Interviewer: The starting design is a 71-residue minibinder against the tyrosine-protein kinase receptor UFO-like of Pogona vitticeps.

Target: MNDAPLEFAETNEIEVPMGDKEWVTTSELILPSVRIRDVGSYKCKTVAKGNEIFSDDTYLQLEGVYFQKHPESLSASLDKSAKLSCSFRARPIVEPAEISWMRNGAPLELAENNQSQVALDEKEWVTTSELIISSVDYTDVGHYKCVATAEGSKIFSNDAYLGLRG

Starting binder: MKYYKLPPDPKYGSRPRIIAMLIRKEVDGELKAFLILYYIDENGNVKTLSEQEVPIDIVDNVESLEVIKEN

Structure prediction before any mutation:
Amino acid sequence: MNDAPLEFAETNEIEVPMGDKEWVTTSELILPSVRIRDVGSYKCKTVAKGNEIFSDDTYLQLEGVYFQKHPESLSASLDKSAKLSCSFRARPIVEPAEISWMRNGAPLELAENNQSQVALDEKEWVTTSELIISSVDYTDVGHYKCVATAEGSKIFSNDAYLGLRG
Amino acid sequence: MKYYKLPPDPKYGSRPRIIAMLIRKEVDGELKAFLILYYIDENGNVKTLSEQEVPIDIVDNVESLEVIKEN
Repeated sequence: MNDAPLEFAETNEIEVPMGDKEWVTTSELILPSVRIRDVGSYKCKTVAKGNEIFSDDTYLQLEGVYFQKHPESLSASLDKSAKLSCSFRARPIVEPAEISWMRNGAPLELAENNQSQVALDEKEWVTTSELIISSVDYTDVGHYKCVATAEGSKIFSNDAYLGLRG
Repeated sequence: MKYYKLPPDPKYGSRPRIIAMLIRKEVDGELKAFLILYYIDENGNVKTLSEQEVPIDIVDNVESLEVIKEN
């Protein structure tokens, strides 16, 4: 982390020659040097005629930092075990990511979580997590996702629905 | 046709950045305005994050343009 607080959030206006029929106004946000920290949602705000106008949210996903396996929806049987798994790959990274789980948007305290962390190279790691629900009941029904924590940032998997077969 | 160039910045070096652009361009004989978000990585590679058509009168009345990181 550098010695200054959030000075990286700054606006620069530049004009770019884009032919004789175009004119450009820009705003620039300089990101920290930590590449994984840049992952996340972004939008822009413009003020025109005293009104605020927002762009849609867009998610920045970086090459080499992603879930290579997302959890998959399944139908489980009451009182039987169920498993959900995900795998997160990161490059470059010095220390492997940690994976935790969420259910219905809330962190899930895991009693039966098998996690492995495998180095593919000096600065490339894969973290795999397997959530085990030993005896499914109605309170286990819901939407699950993985949360990979890497270099202080959180990256989220797709949702998977765990429902009851009967 | 060039979209834009950023000169090298000795202070920031190869740091990544998010650029918001409000542009005017002619599309099929009609002048249109777009609000675009780009990501520029440490190697200068550009990735378009979003491109959204906006009313043309915005570009004549813009007061500010700001990039916001939400999480």

How does it sit?

Designer: It pairs backbone to backbone along two target strands. Binder residues 16 to 22 follow the target's Leu31 to Thr25, and binder residues 63 to 70 follow its Val47 to Ser41. All structures and effects here are computed predictions, unconfirmed by experiment.

Interviewer: Take L22N. The binder's Leu22 pairs with the backbone of target Thr25.

Designer: That is expected to reduce affinity, so the start remains the working design. Asn22 keeps the pairing and adds a hydrogen bond to target Thr46, which may not repay the cost of taking a polar group out of water.

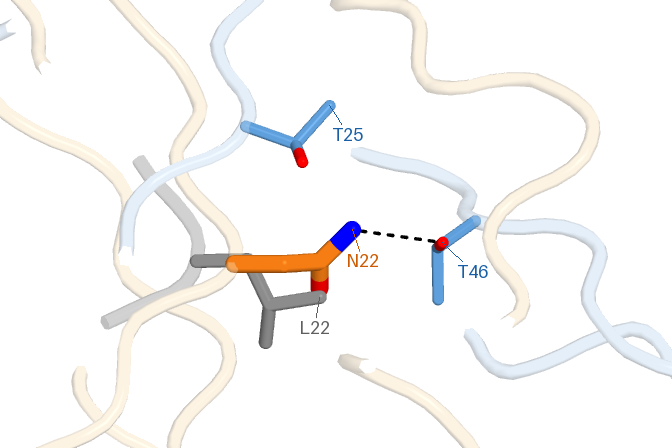
L22N beside target Thr25 and Thr46, with the old side chain gray, the new one orange and target residues blue. Only one of the repeated predictions is pictured each time, with dashes for its possible hydrogen bonds; some don't hold up in repeat predictions, and the text doesn't count them.

Interviewer: What about E66Q/K69Q? Binder Glu66 forms a salt bridge with target Lys45, and binder Lys69 rests against target Tyr42.

Designer: The pair is expected to reduce affinity. Gln69 adds a hydrogen bond to target Tyr42, but Gln66 loses the salt bridge. Removing either charge could be responsible.

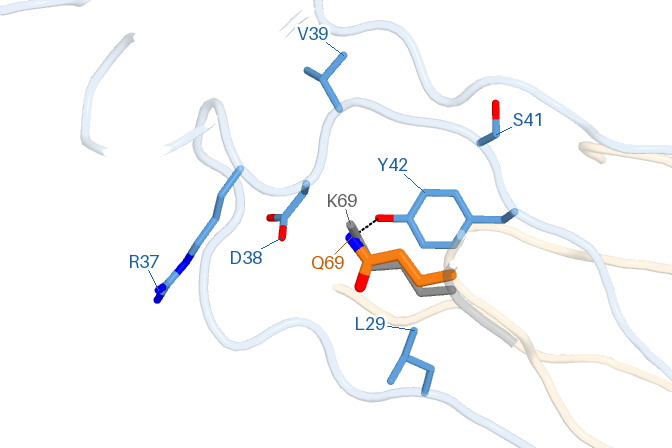
K69Q near target Asp38, Val39 and Tyr42.

Interviewer: And A20L? Binder Ala20 pairs with target Ser27 and touches target Cys44.

Designer: Predicted affinity falls, and no reliable binding arrangement emerges. Leucine probably needs more room than this spot offers.

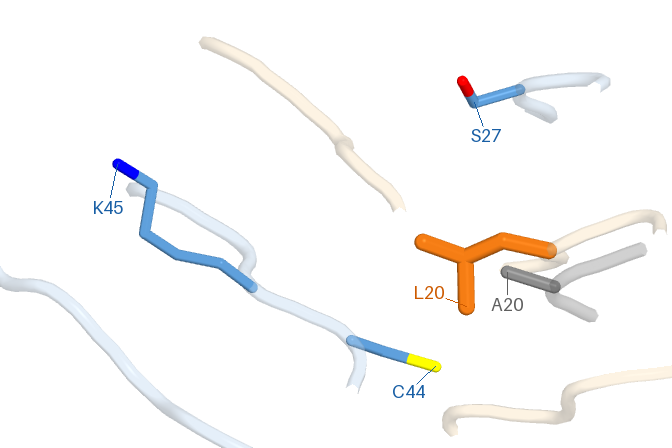
A20L with target Ser27, Cys44 and Lys45.

Interviewer: M21I changes a binder methionine lying across target Val24 and Thr26.

Designer: It is expected to reduce affinity. Ile21 touches only target Thr26, suggesting that the shorter, branched side chain cannot span both.

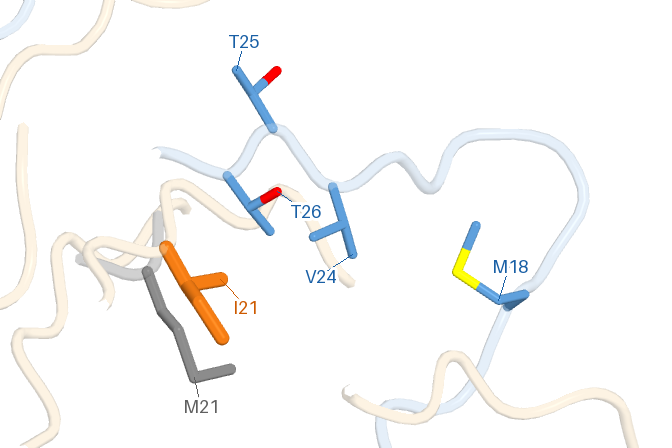
M21I beside target Val24 and Thr26.

Interviewer: In P10A/P16L, binder Pro10 has no lasting contact, while Pro16 pairs with and leans on target Leu31.

Designer: This candidate is expected to enhance affinity and becomes the working design. The binder shifts: Ala10 pairs with target Glu63, Leu16 also reaches target Val34 and Leu60, and binder Tyr12 meets target Arg35 and Pro92. Replacing proline frees a backbone NH, and leucine covers more hydrophobic surface, so either substitution could help.

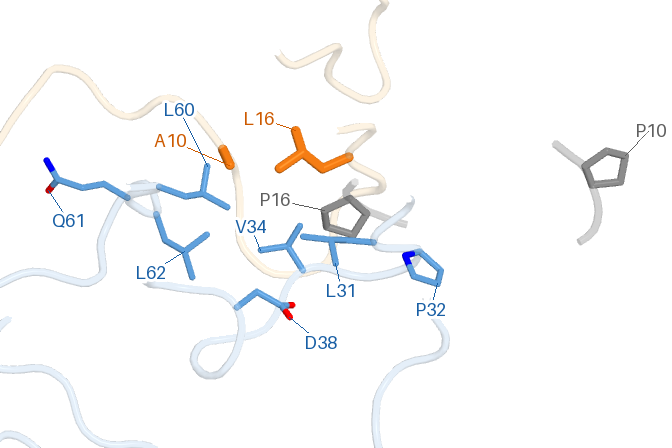
P10A/P16L near target Leu31, Val34, Leu60 and Gln61.

Interviewer: Then L16P/V62P? Binder Leu16 has those hydrophobic contacts, and Val62 grazes target Trp23, Thr46 and Val47.

Designer: Together they are expected to reduce affinity. Pro16 loses target Val34 and Leu60, Pro62 stays peripheral, and binder Ala10 loses its pairing as the binder moves. That fits a preference for leucine at 16, though Pro62 may contribute.

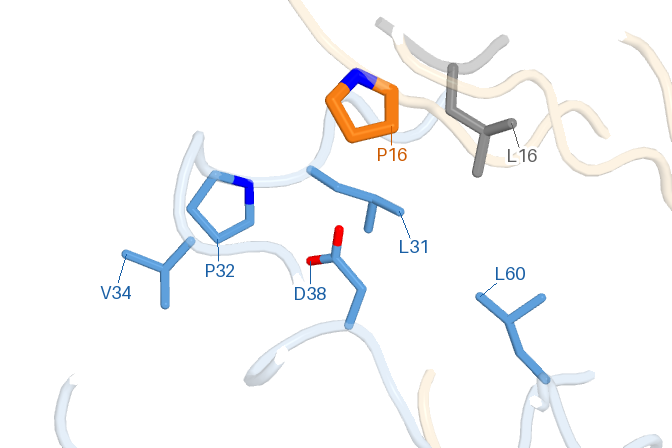
L16P near target Leu31, Val34 and Leu60.

Interviewer: What does V62I do at that same lightly touching loop position?

Designer: It is expected to leave affinity about the same, so the valine stays. Ile62 reaches target Thr25, apparently too minor a contact to matter.

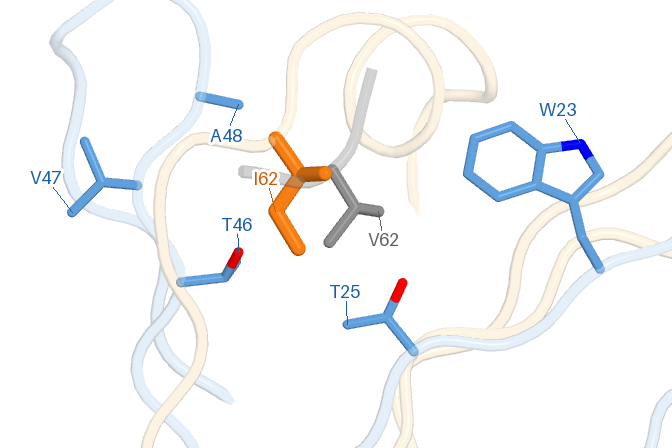
V62I near target Trp23, Thr25 and Thr46.

Interviewer: Consider G13N/S64W. Binder Gly13 makes backbone hydrogen bonds to target Ser33 and Val34, as Ser64 does to target Thr46 and Val47.

Designer: Predicted affinity hardly moves, and neither is kept. Asn13 bonds to target Ser33 and Arg35, and Trp64 lies against target Val47. Binder Glu66 loses its salt bridge, so gains and losses may cancel, or that bridge may matter little.

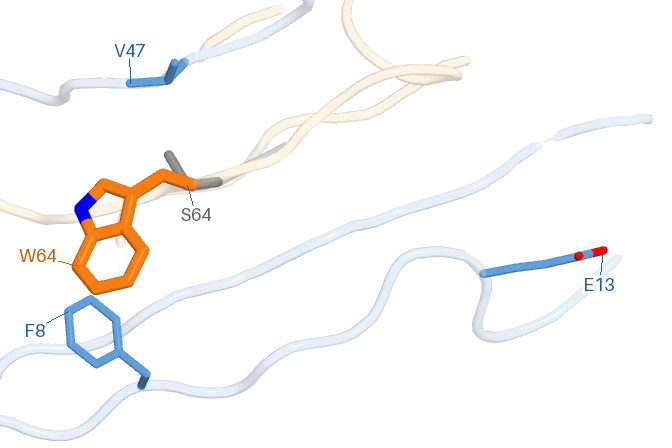
S64W with target Phe8, Glu13 and Val47.

Interviewer: How about L22F/E63H? Binder Leu22 pairs with target Thr25. Binder Glu63 pairs with target Val47, touches Ala48 and bonds to the backbone of Lys49 and Gly50.

Designer: Affinity is expected to hold steady, and the working design stands. Both pairings survive, though His63 loses the other contacts. The backbone may matter most at these positions.

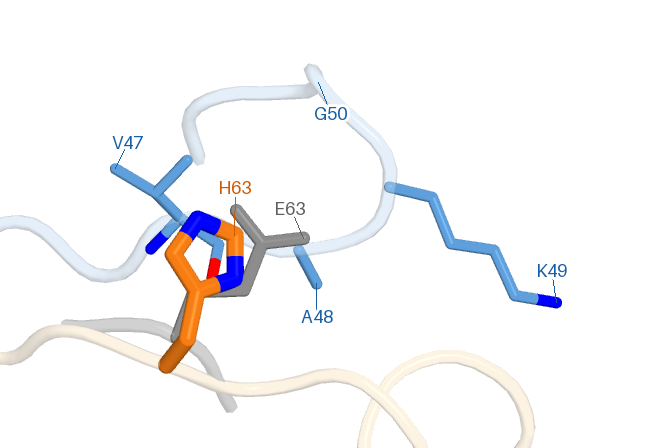
E63H beside target Val47, Ala48, Lys49 and Gly50.

Interviewer: In P8I/S50N, binder Pro8 has no consistent partner, and Ser50 only brushes target Ser55 and Asp56.

Designer: These are expected to enhance affinity, and both are carried forward. Ile8 pairs with target Tyr59 and Gln61 while resting on Thr58 and Leu60. Asn50 bonds to the backbone of target Asp56. Isoleucine suits a strand far better than proline, so extended pairing is a plausible cause.

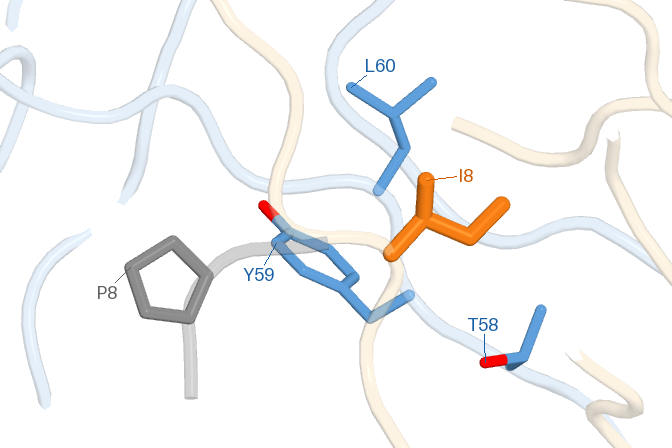
P8I beside target Thr58, Tyr59 and Leu60, with the old binder overlaid on the new pose.

Interviewer: And L22A/E26R? Binder Leu22 still pairs with target Thr25, while binder Glu26 bonds through its backbone to the like-charged target Glu22.

Designer: No real change in affinity is expected, so neither is adopted. Ala22 keeps the pairing, and Arg26 scarcely reaches target Glu22. Position 22 seems to accept small or large nonpolar residues, although both came with another substitution.

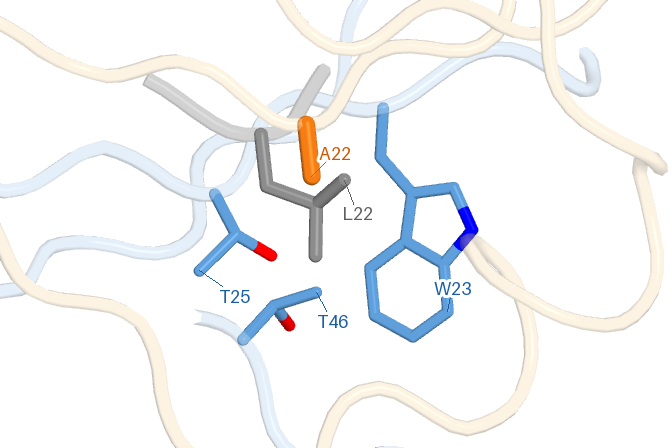
L22A near target Trp23, Thr25 and Thr46.

Interviewer: D57L replaces a binder helix aspartate that forms a salt bridge with target Lys49.

Designer: Affinity is expected to stay level, and the aspartate remains. Leu57 finds no steady partner. The bridge is probably worth little, as is common when charges are exposed to water.

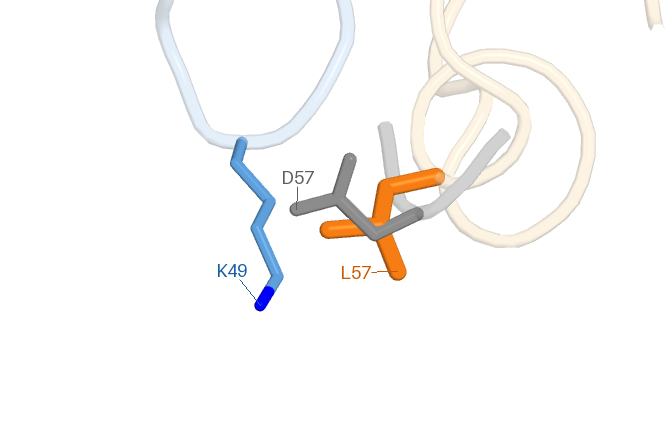
D57L with target Lys49.

Interviewer: What of A10P/L16P? Binder Ala10 pairs with target Gln61 and Glu63 and touches Val34 and Leu60. Binder Leu16 contacts target Leu31 and Val34.

Designer: Restoring the prolines is expected to reduce affinity. The binder shifts, Pro10 loses its contacts, and Ile8 leaves target Thr58. Pro16 still pairs with target Leu31 and touches Val34, so disrupted pairing around position 10 seems the likelier cause.

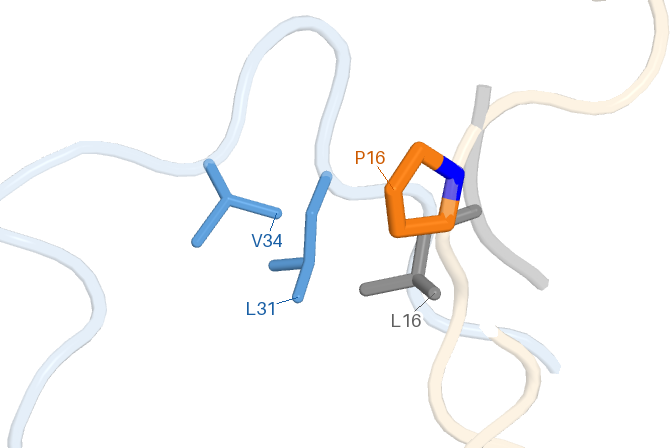
L16P with target Leu31 and Val34, with the old binder overlaid on the new pose.

Interviewer: S14D alters a binder loop serine whose backbone pairs with target Val34.

Designer: This substitution is expected to enhance affinity and joins the working design. Asp14 makes the same pairing. Elsewhere, binder Ile18 gains target Leu31 and binder Asn71 gains target Phe156, while other contacts go. Aspartate might steady the loop, but the contacts offer no clear explanation.

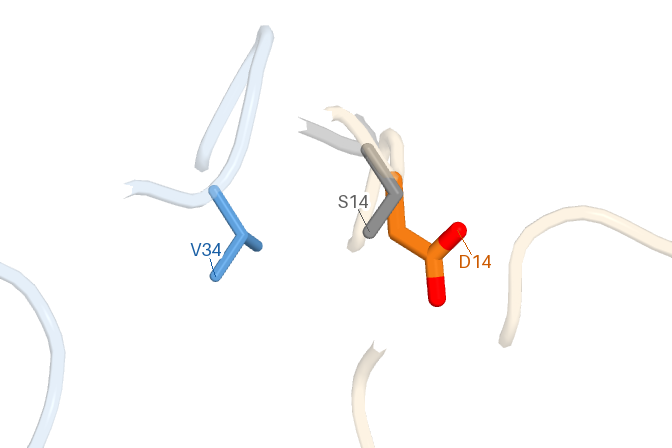
S14D beside target Val34.

Interviewer: Take R24V/N50S. Binder Arg24 pairs with target Trp23, and Asn50 bonds to the backbone of target Asp56.

Designer: Predicted affinity is much the same, so the working design stands. Val24 keeps the pairing and leans on target Trp23, while Ser50 loses its bond. That hints that Ile8 supplied the earlier gain, though Val24 could mask a loss.

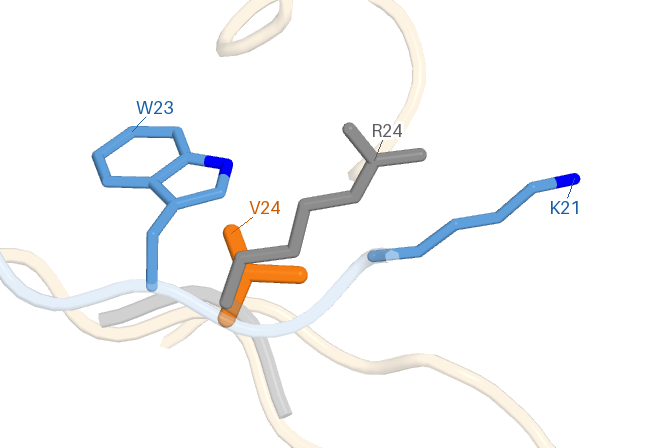
R24V near target Lys21 and Trp23.

Interviewer: And K11W, where the binder's loop lysine lies against target Glu63?

Designer: Tryptophan there is expected to reduce affinity. It contacts target Val34, Arg35, Leu62, Val65 and Pro92, but binder residues 6 to 8 lose contacts with target Thr58 and Gln61. Accommodating the ring may pull that stretch out of place.

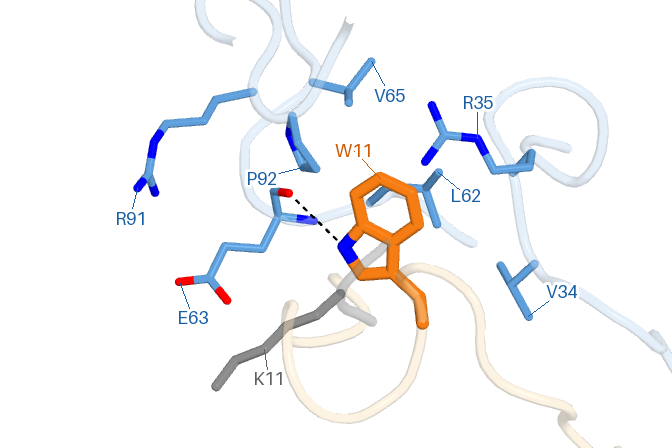
K11W among target Val34, Arg35, Leu62, Glu63 and Pro92.

Interviewer: In I18K/A20N, binder Ile18 sits against target Leu31 and Tyr42, and Ala20 against target Cys44.

Designer: The pair is expected to reduce affinity sharply. Backbone pairing persists, but Lys18 trades target Leu31 for Leu29, and Asn20 adds a bond to the backbone of target Ser27. Burying a charge and a larger polar group among hydrophobic residues is probably costly, though their shares cannot be separated.

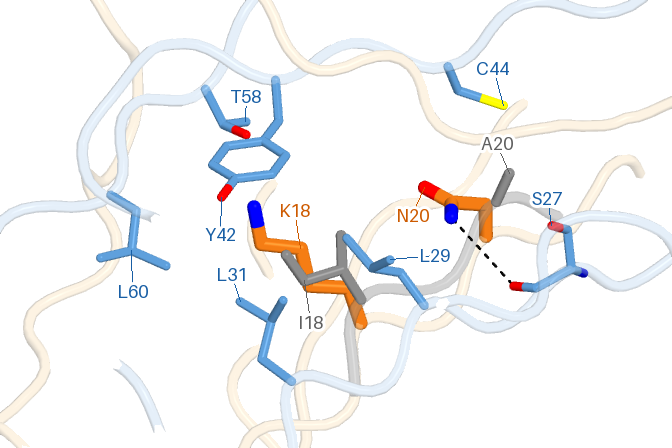
I18K/A20N among target Ser27, Leu29, Leu31, Tyr42 and Cys44.

Interviewer: What about D14S/E70K? Binder Asp14 pairs with target Val34. Binder Glu70 pairs with target Ser41 and forms a salt bridge with Lys43, close to Asp57.

Designer: Predicted affinity drops. Lys70 bridges to target Asp57 but now faces the like charge of Lys43. Undoing the favorable S14D could explain the drop by itself, so the charge reversal's effect is unclear.

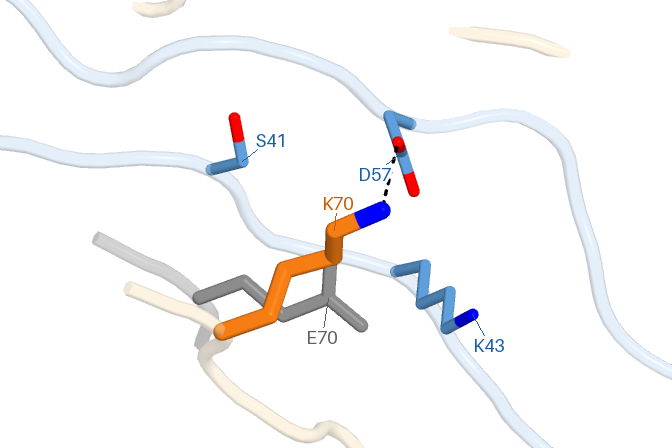
E70K with target Ser41, Lys43 and Asp57.

Interviewer: Which design comes out best overall?

Designer: The one carrying P8I/P10A/S14D/P16L/S50N. It is expected to enhance affinity greatly over the start, with a confidently predicted interface.

Final binder: MKYYKLPIDAKYGDRLRIIAMLIRKEVDGELKAFLILYYIDENGNVKTLNEQEVPIDIVDNVESLEVIKEN

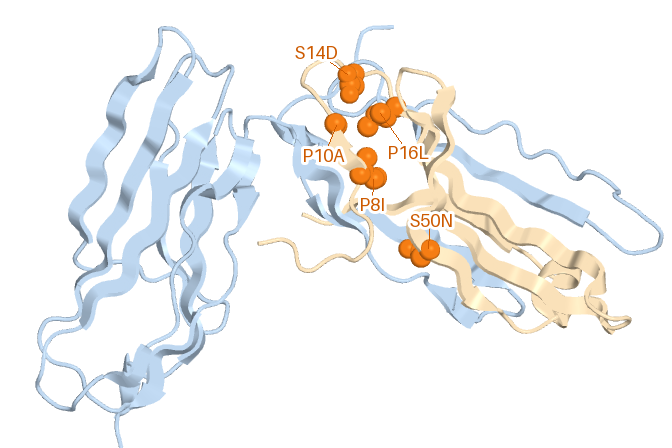
The whole final complex, with the target pale blue, the binder pale orange and side chains that differ from the start as orange spheres.

Interviewer: So what does this target want from a binder?

Designer: The predictions favor backbone pairing along both original target strands, plus pairing between binder residues 8 to 10 and target Tyr59 to Glu63. That stretch does best without proline at 8 or 10, with isoleucine and alanine meeting target Leu60.

On the binder's central strand, they favor leucine at 16 near target Val34, hydrophobic isoleucine at 18 against target Leu31 and Tyr42, small alanine at 20 against target Cys44, and long methionine at 21 across target Val24 and Thr26. Aspartate is preferred to serine at 14, and keeping Glu66 and Lys69 is the safer choice. Binder positions 22, 24, 57 and 62 look more forgiving.

The predictions argue against bulk at 20, charged or polar residues at 18 and 20 together, asparagine at 22 and tryptophan at 11. Added contacts seem to help little when they disturb the strand pairing.